A site built mostly from helices asks a binder to cover exposed hydrocarbon while accommodating the charged and polar groups scattered through it, which are costly to take out of water without a partner. The target here, a bacterial plasmid stabilization protein, presents such a surface, with leucines, isoleucines and alanines among glutamates and amides. The binder is a nanobody. All structures and outcomes described are computed predictions about the interface, not measurements.

Target sequence: MKIIILAVAEQELAEAILYYNSECPGLGYELALETKESLVRINSFPDAWPPFSRTTRRCLVNRFPYGILYRKNEDEIIVYGIMHLKRNPENWSKRLKEYLSERKD

Starting nanobody: EVQLVESGGGLVQPGGSLTLSCAASGFTSTPTIMAWYRQAPGKKRELVAGVTHSHYTRYMDSVKGRFTISRDNAKNSVYLQMNSLRAEDTAVYYCAAVRFREAFPLYWGQGTLVTVSS

The two are predicted to dock like this:
């Protein structure tokens, strides 16, 4: 199964990694590793994680207050957010709508 | 093949300035994070400053106000302007780059030595 990480989600993770690294040496890389492990779990068991909306799910990142927001579409997993659990979820669904409407093959 | 090449290190007196440069090649897309690390003898390598593709920056506390990181996404290059240098800034400085999509934790350069001594 193919994992697609939207640019906005990649940027969110990059900012979190830098933030934690600047606060405690190496901690942001631990976040990166835990995030990668959660992506592997999503890819292996894409339907196993709690629903976040009607068509999306959230898989928690171990040890950190972060979640991976994604939608499974046929042969691909679209990660539309990697963000702190207390962030406003309304902006997150807009990202997915914009991505899907712009995708023309 | 990914390659990071640092330059700009040298010997400088306390209070002086240096600019470090790093050119990244072999990436098929712009690295998500580019950063400078340093390692003094007998110590762990530590993050000095980092910058994302979108120009979000972070600095370790001891260099805030003295060092400035910047990047040029078209050239895949990152720069560290170091001002008001102190003896404790003496270290080998390493350029690092990460592309999150390919899940490699870090690519490193060979390092450039900065010595701050009178």
């Amino acid at each position: 199964m193919k994992i697609i990480i939207l640019a906005v989600a990649e940027q969110e993770l990059a900012e979190a990694i830098l933030y934690y690294n600047s606060e405690c040496p190496g901690l942001g890389y631990e976040l990166a590793l835990e995030t990668k492990e959660s992506l592997v779990r999503i890819n292996s068991f894409p339907d196993a994680w709690p629903p976040f909306s009607r068509t999306t799910r959230r898989c928690l990142v171990n040890r950190f207050p972060y979640g991976i927001l994604y939608r499974k579409n046929e042969d691909e997993i679209i990660v539309y957010g990697i963000m702190h659990l207390k962030r406003n979820p309304e902006n997150w669904s807009k990202r997915l709508k914009e991505y899907l409407s712009e995708r023309k093959d | 093949e990914v390659q990071l090449v640092e330059s700009g290190g040298g010997l400088v007196q306390p209070g002086g300035s240096l600019t470090l440069s790093c050119a990244a090649s072999g990436f098929t897309s712009t690295p998500t994070i580019m950063a400078w690390y340093r390692q003094a003898p007998g110590k762990k390598r530590e993050l000095v400053a980092g910058v994302t593709h979108s120009h979000y920056t972070r600095y370790m506390d001891s260099v805030k106000g003295r060092f400035t990181i910047s990047r040029d996404n078209a050239k895949n290059s990152v720069y560290l302007q170091m001002n008001s240098l102190r003896a404790e800034d003496t270290a080998v400085y390493y350029c690092a780059a990460v592309r999150f999509r390919e899940a490699f934790p870090l690519y490193w350069g060979q390092g450039t030595l900065v010595t701050v001594s009178s």

Numbering runs sequentially along each chain, not by an antibody scheme. At the start, the binder's CDR1 and CDR2 lie along the target helix that carries Glu10 through Ser22, while CDR3 also reaches target Ile5 and Tyr29. Each round is made on the running best, initially this design.

Round 1 changes tyrosine 56 to phenylalanine and arginine 58 to lysine, and the variant ranks lower. In CDR2, Tyr56 rests on target Glu15 and Leu18. Binder Arg58 lies against target Leu18 and Tyr19, hydrogen-bonds to Ser22 and forms a salt bridge with Glu23. The variant cannot be placed reliably, so the cost could come from either the lost hydroxyl or the lost guanidinium.

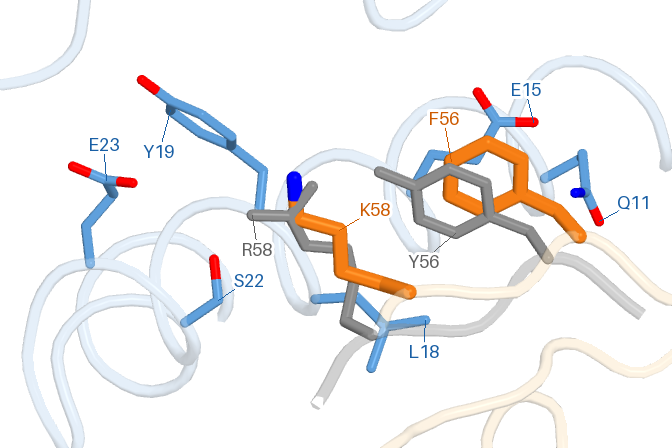
Tyrosine 56 to phenylalanine and arginine 58 to lysine, with old side chains gray, new ones orange, and target residues including Glu15, Leu18 and Glu23 blue. Dashes in these pictures mark polar contacts in a single prediction; only those that persist from model to model count as bonds in the text.

Round 2 combines arginine 58 to histidine, phenylalanine 100 to leucine and leucine 106 to glutamine; the modelled interface deteriorates. In CDR3, Phe100 covers target Ile5, Glu10 and Leu13, and Leu106 meets target Tyr29. Separate contact regions change together, and the new geometry is too uncertain to apportion blame.

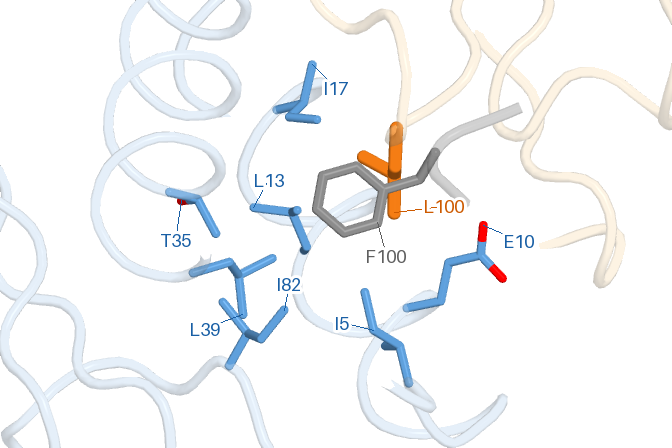
Phenylalanine 100 to leucine, beside target Ile5, Glu10 and Leu13.

In round 3, threonine 32 to asparagine, isoleucine 33 to phenylalanine and phenylalanine 100 to methionine are together predicted to be deleterious. In CDR1, Thr32 hydrogen-bonds to target Glu10, and Ile33 sits on target Ala14, Ile17 and Leu18. A ring might crowd that patch, but no dependable structure confirms it.

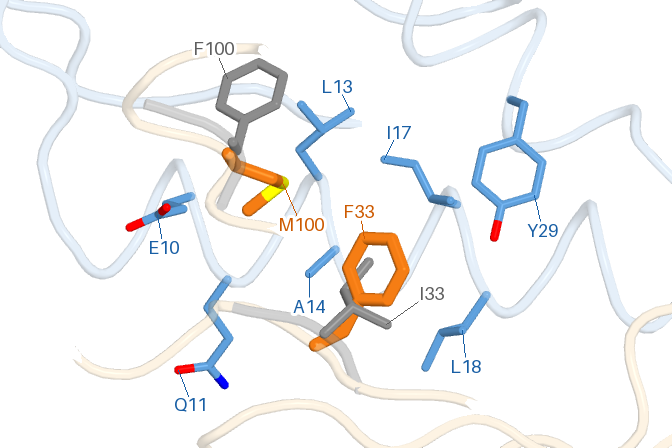
Isoleucine 33 to phenylalanine and phenylalanine 100 to methionine, overlaid on the earlier pose near target Leu13, Ala14 and Ile17.

Round 4, serine 54 to valine, is predicted to weaken binding. This CDR2 serine hydrogen-bonds to target Gln11. Valine's placement is unresolved, but it has no hydroxyl to offer, and its branched side chain may fit the loop poorly.

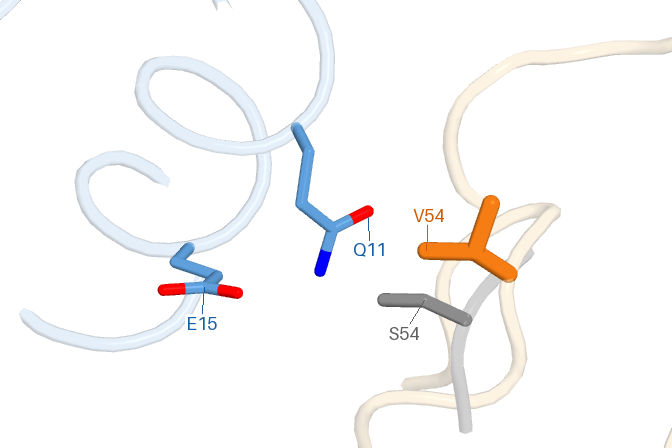
Serine 54 to valine, with target Gln11 and Glu15.

Round 5 brings isoleucine 33 to valine, phenylalanine 100 to glutamine and alanine 103 to glutamine, and ranks far lower. Binder Ala103 only grazes target Lys36, whereas the other two residues cover hydrophobic surface. Losing that cover is a plausible cause, though the new contacts are unknown.

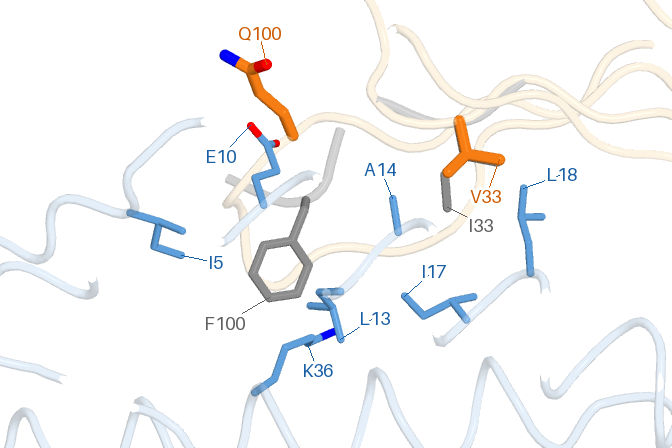
Isoleucine 33 to valine and phenylalanine 100 to glutamine, overlaid on the earlier pose near target Leu13, Ile17 and Leu18.

With glycine 50 to serine in round 6, the modelled interface deteriorates. This CDR2 glycine makes only light contact with target Leu18. There may be little room for a side chain, but the variant has no trustworthy pose to show it.

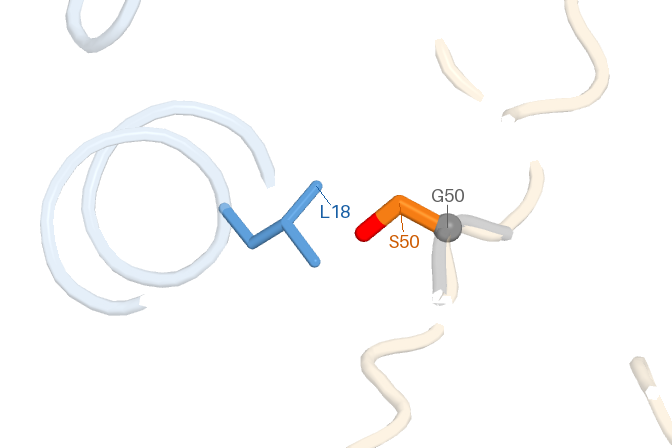
Glycine 50 to serine, overlaid on the earlier pose beside target Leu18.

Round 7 changes threonine 32 to serine, and the modelled interface improves. Thr32 touches and hydrogen-bonds to target Glu10, while the serine merely brushes target Ala14, so the contacts do not explain the gain. Ser32 is carried into the new running best.

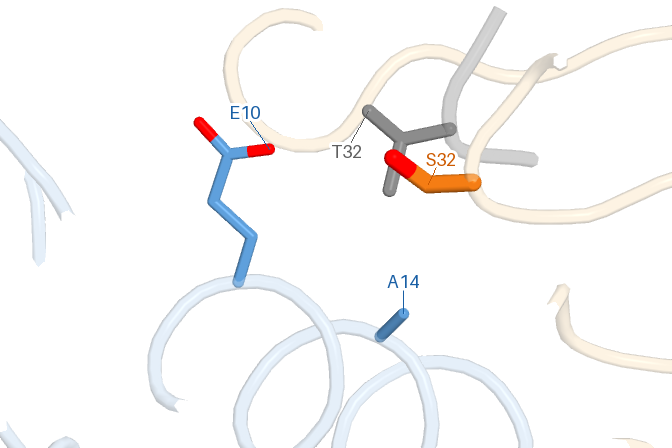
Threonine 32 to serine, with target Glu10 and Ala14.

Round 8 joins threonine 52 to arginine, phenylalanine 100 to asparagine and alanine 103 to isoleucine, and is predicted to be strongly deleterious. Binder Thr52 sits against target Ala14 and Glu15, where arginine may be too long, and asparagine seems a poor substitute for a ring over target Leu13. Both are inferences, as the pose is uncertain.

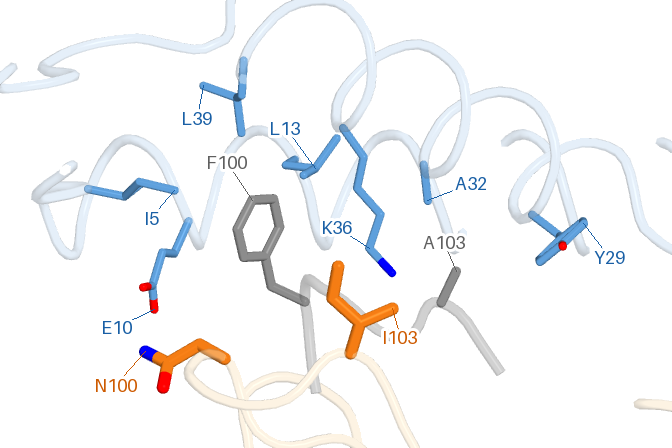
Phenylalanine 100 to asparagine and alanine 103 to isoleucine, overlaid on the earlier pose near target Leu13, Tyr29 and Lys36.

In round 9, isoleucine 33 to tyrosine, histidine 53 to serine and serine 54 to arginine rank far lower. Binder His53 has only a glancing contact with target Gln11, while binder Ser54 now hydrogen-bonds to target Glu15. Added bulk at positions 33 and 54 could push the loops off the helix, although no clear arrangement emerges.

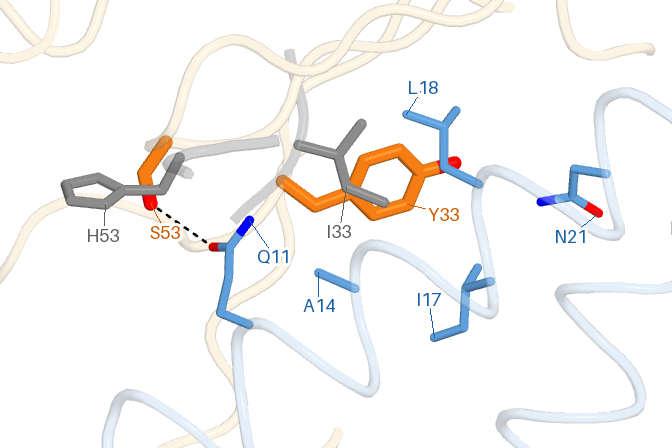
Isoleucine 33 to tyrosine and histidine 53 to serine, near target Gln11, Ala14, Ile17 and Leu18.

Round 10, threonine 52 to asparagine with arginine 101 to aspartate, is predicted to weaken binding greatly. Binder Arg101, in CDR3, only skims target Ile5. Aspartate might be repelled by target Glu10, or asparagine might spoil the threonine's fit over target Ala14; the model is too doubtful to decide.

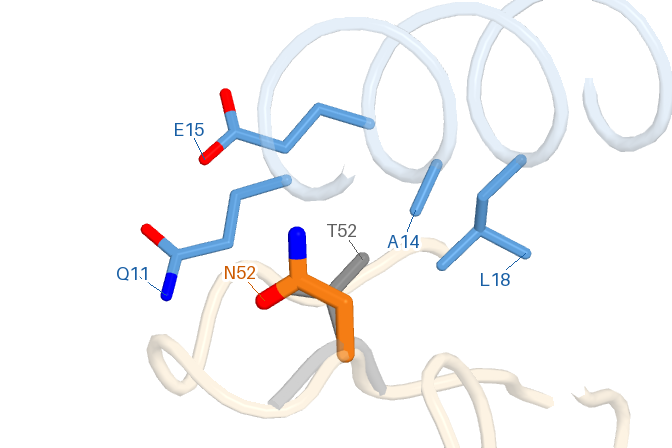
Threonine 52 to asparagine, overlaid on the earlier pose near target Ala14, Glu15 and Leu18.

Round 11 changes arginine 101 to tryptophan and is predicted to be neutral. The indole lies against target Ile5, Leu13 and Leu39, and the residue hydrogen-bonds to target Glu10. These added contacts bring no net benefit, perhaps because a positive charge near that glutamate is lost. Arg101 stays.

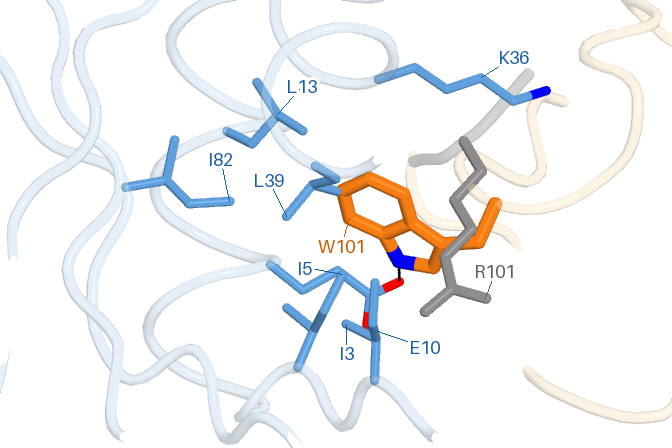
Arginine 101 to tryptophan, among target Ile5, Glu10, Leu13 and Leu39.

With arginine 58 to tyrosine in round 12, the modelled interface deteriorates sharply. Tyrosine's contacts cannot be assigned, but it cannot reproduce the salt bridge to target Glu23. This isolated edit suggests that arginine's charge, or its flexible reach across target Leu18 and Tyr19, matters.

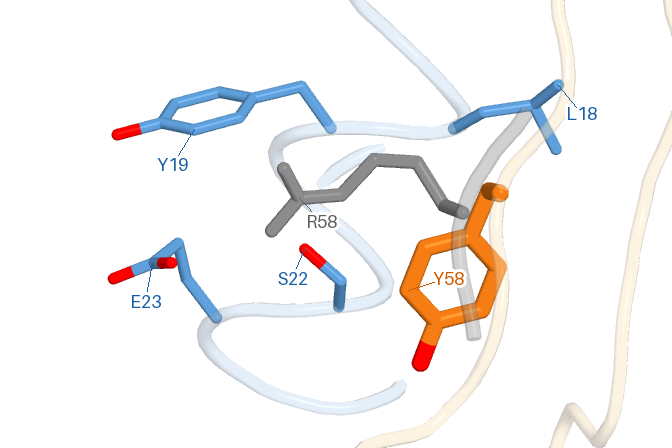
Arginine 58 to tyrosine, with target Leu18, Tyr19, Ser22 and Glu23.

Round 13 combines serine 32 to threonine, serine 54 to phenylalanine and arginine 58 to tyrosine, and ranks far lower. No reliable complex results. Tyr58 is very costly alone and Thr32 undoes an earlier gain, so little can be inferred about a ring beside target Gln11 and Glu15.

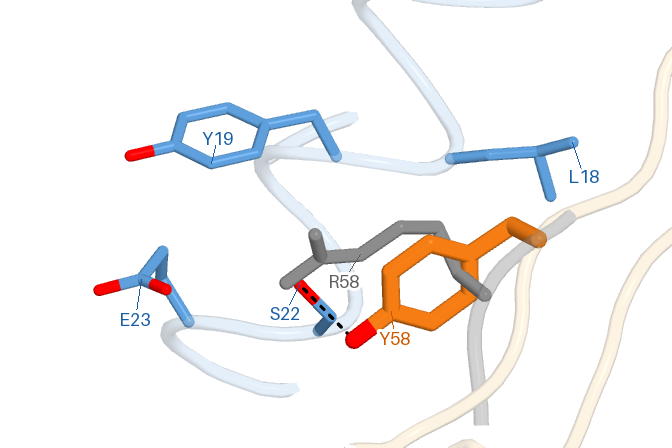
Arginine 58 to tyrosine in this combination, beside target Leu18, Tyr19 and Glu23.

Round 14, tyrosine 56 to serine, is predicted to be strongly deleterious. The binder's position becomes ambiguous. In this version of CDR2, serine apparently cannot make up for the ring that covers target Glu15 and Leu18.

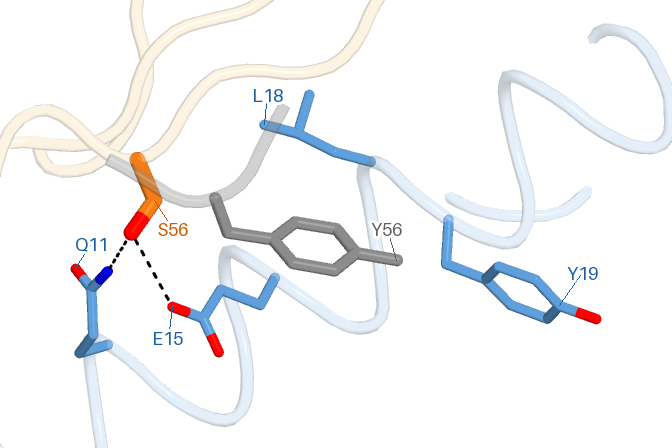
Tyrosine 56 to serine, with target Gln11, Glu15 and Leu18.

Round 15 makes histidine 53 to threonine, tyrosine 56 to asparagine and glutamate 102 to glutamine; the modelled interface deteriorates markedly. Binder Glu102 has no persistent target contact and His53 very little, leaving the lost ring as the main suspect, though without a settled pose to check.

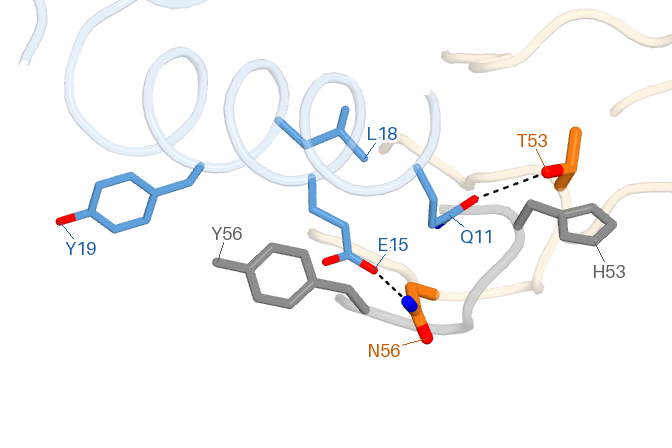
Histidine 53 to threonine and tyrosine 56 to asparagine, near target Gln11, Glu15 and Leu18.

In round 16, tyrosine 56 to tryptophan and alanine 103 to glycine are predicted to strengthen binding. Trp56 covers target Glu15 and Leu18 as tyrosine does, and Gly103 brushes target Lys36 where alanine has no lasting contact. In the binder's framework, Tyr37 gains a hydrogen bond to target Asn21 and Leu47 reaches target Leu18. Binder Thr52 shifts from target Glu15 to Gln11, against which binder Ser54 no longer rests. Either a broader ring or a more flexible CDR3 could be responsible, and both edits join the running best.

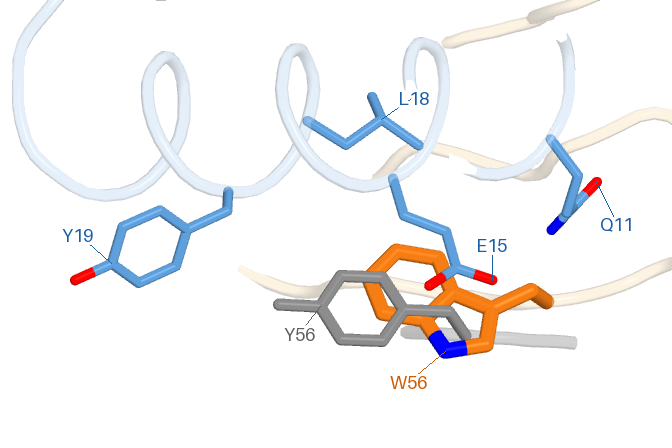
Tyrosine 56 to tryptophan, with target Glu15, Leu18 and Tyr19.

Round 17 changes serine 54 to glycine, tryptophan 56 to serine and arginine 99 to serine, and ranks higher. Gly54 hydrogen-bonds to target Gln11 through its backbone, replacing the serine's bond. Ser56 gives up target Leu18 but stays against Glu15 and hydrogen-bonds to both Gln11 and Glu15. Binder position 99 has no consistent contact before or after. Binder Ser32 gains a hydrogen bond to target Glu10, while the framework contacts added in round 16 disappear.

The contrast with round 14 shows that serine at position 56 depends on its surroundings. Gly54 may let the loop bring this short side chain to its polar partners, though positions 99 and 103 also differ. All three edits are carried forward.

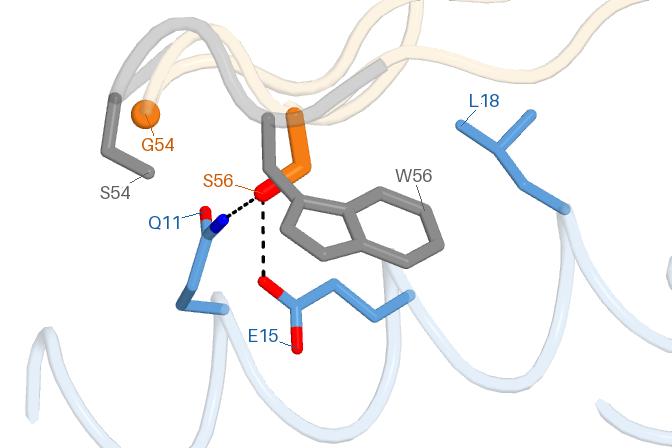
Serine 54 to glycine and tryptophan 56 to serine, with target Gln11, Glu15 and Leu18.

Round 18, leucine 106 to glutamine, leaves the modelled interface about the same. Glutamine still leans on target Tyr29, although leucine's backbone hydrogen bond is no longer seen. Its methylenes may supply enough of the same surface. The running best keeps Leu106.

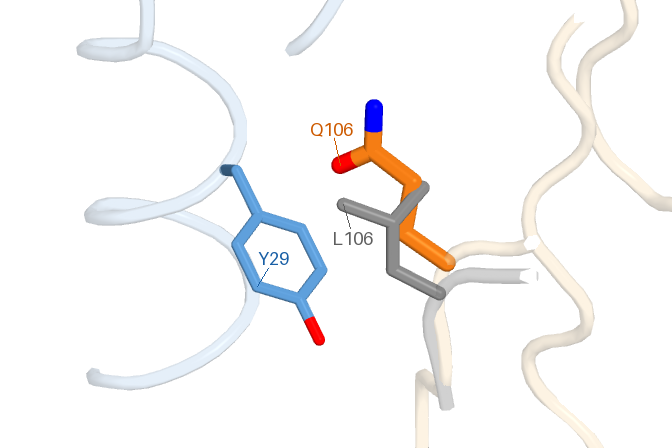
Leucine 106 to glutamine, beside target Tyr29.

Round 19 pairs arginine 101 to tyrosine with leucine 106 to tyrosine and is predicted to weaken binding. By now binder Arg101 forms a salt bridge with target Glu10; Tyr101 loses it but keeps a hydrogen bond to the backbone of target Ile5. Binder Tyr106 adds contacts with target Asn21 and Ala32, yet both it and binder Phe104 lose their backbone hydrogen bonds to target Tyr29. These losses may outweigh the added ring contacts, and neither edit is kept.

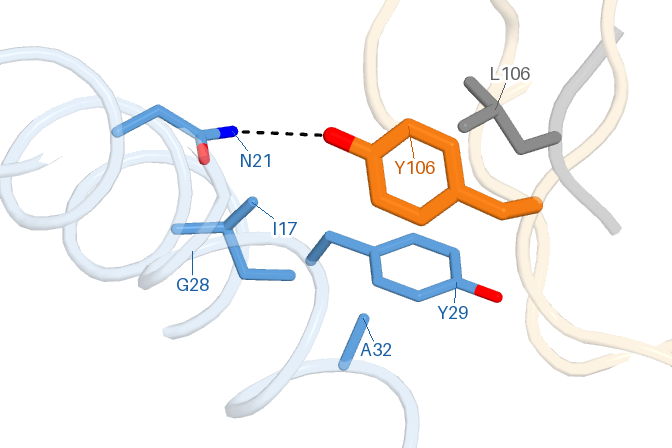
Leucine 106 to tyrosine, near target Asn21, Tyr29 and Ala32.

The best design overall comes from round 17 and differs from the start by Ser32, Gly54, Ser56, Ser99 and Gly103. It ranks far above the start, and its interface is predicted with moderate confidence.

Final nanobody: EVQLVESGGGLVQPGGSLTLSCAASGFTSTPSIMAWYRQAPGKKRELVAGVTHGHSTRYMDSVKGRFTISRDNAKNSVYLQMNSLRAEDTAVYYCAAVSFREGFPLYWGQGTLVTVSS

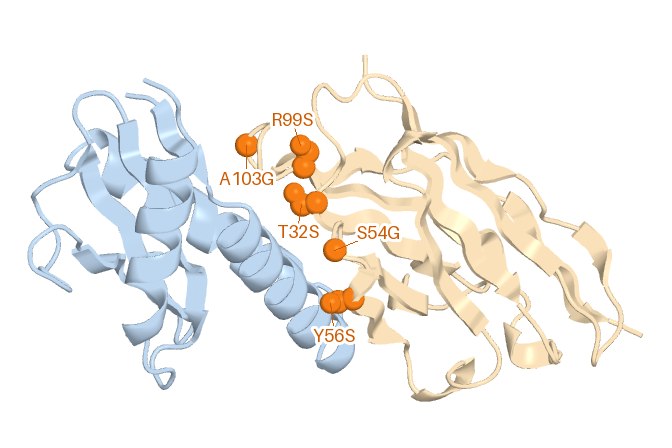
The whole final complex, with the target pale blue, the binder pale orange and side chains that differ from the start as orange spheres.

The predictions favor a hydrophobic center with polar partners at its edge. Binder Ile33 covers target Ala14, Ile17 and Leu18, with the compact binder Thr52 alongside. In CDR3, Phe100 and Phe104 bring rings to the surface around target Leu13, and the backbones of Phe104 and Leu106 hydrogen-bond to target Tyr29. Arginine is favored at binder position 58, even though its final contacts are with target Leu18 and Tyr19, without the earlier salt bridge. At the edge, the binder's small Ser32, Gly54 and Ser56 hydrogen-bond to target Glu10, Gln11 and Glu15.

Binder position 101 tolerates tryptophan and position 106 glutamine, each without predicted gain. The models disfavor serine at binder position 50, valine at 54 and tyrosine at 58. Every variant replacing binder Ile33, Thr52 or Phe100 also ranks lower, though always alongside other edits. Position 56 is best chosen together with the rest of the design: the predictions favor tyrosine or tryptophan while Ser54 is present, and support serine only in the company of Gly54, Ser99 and Gly103.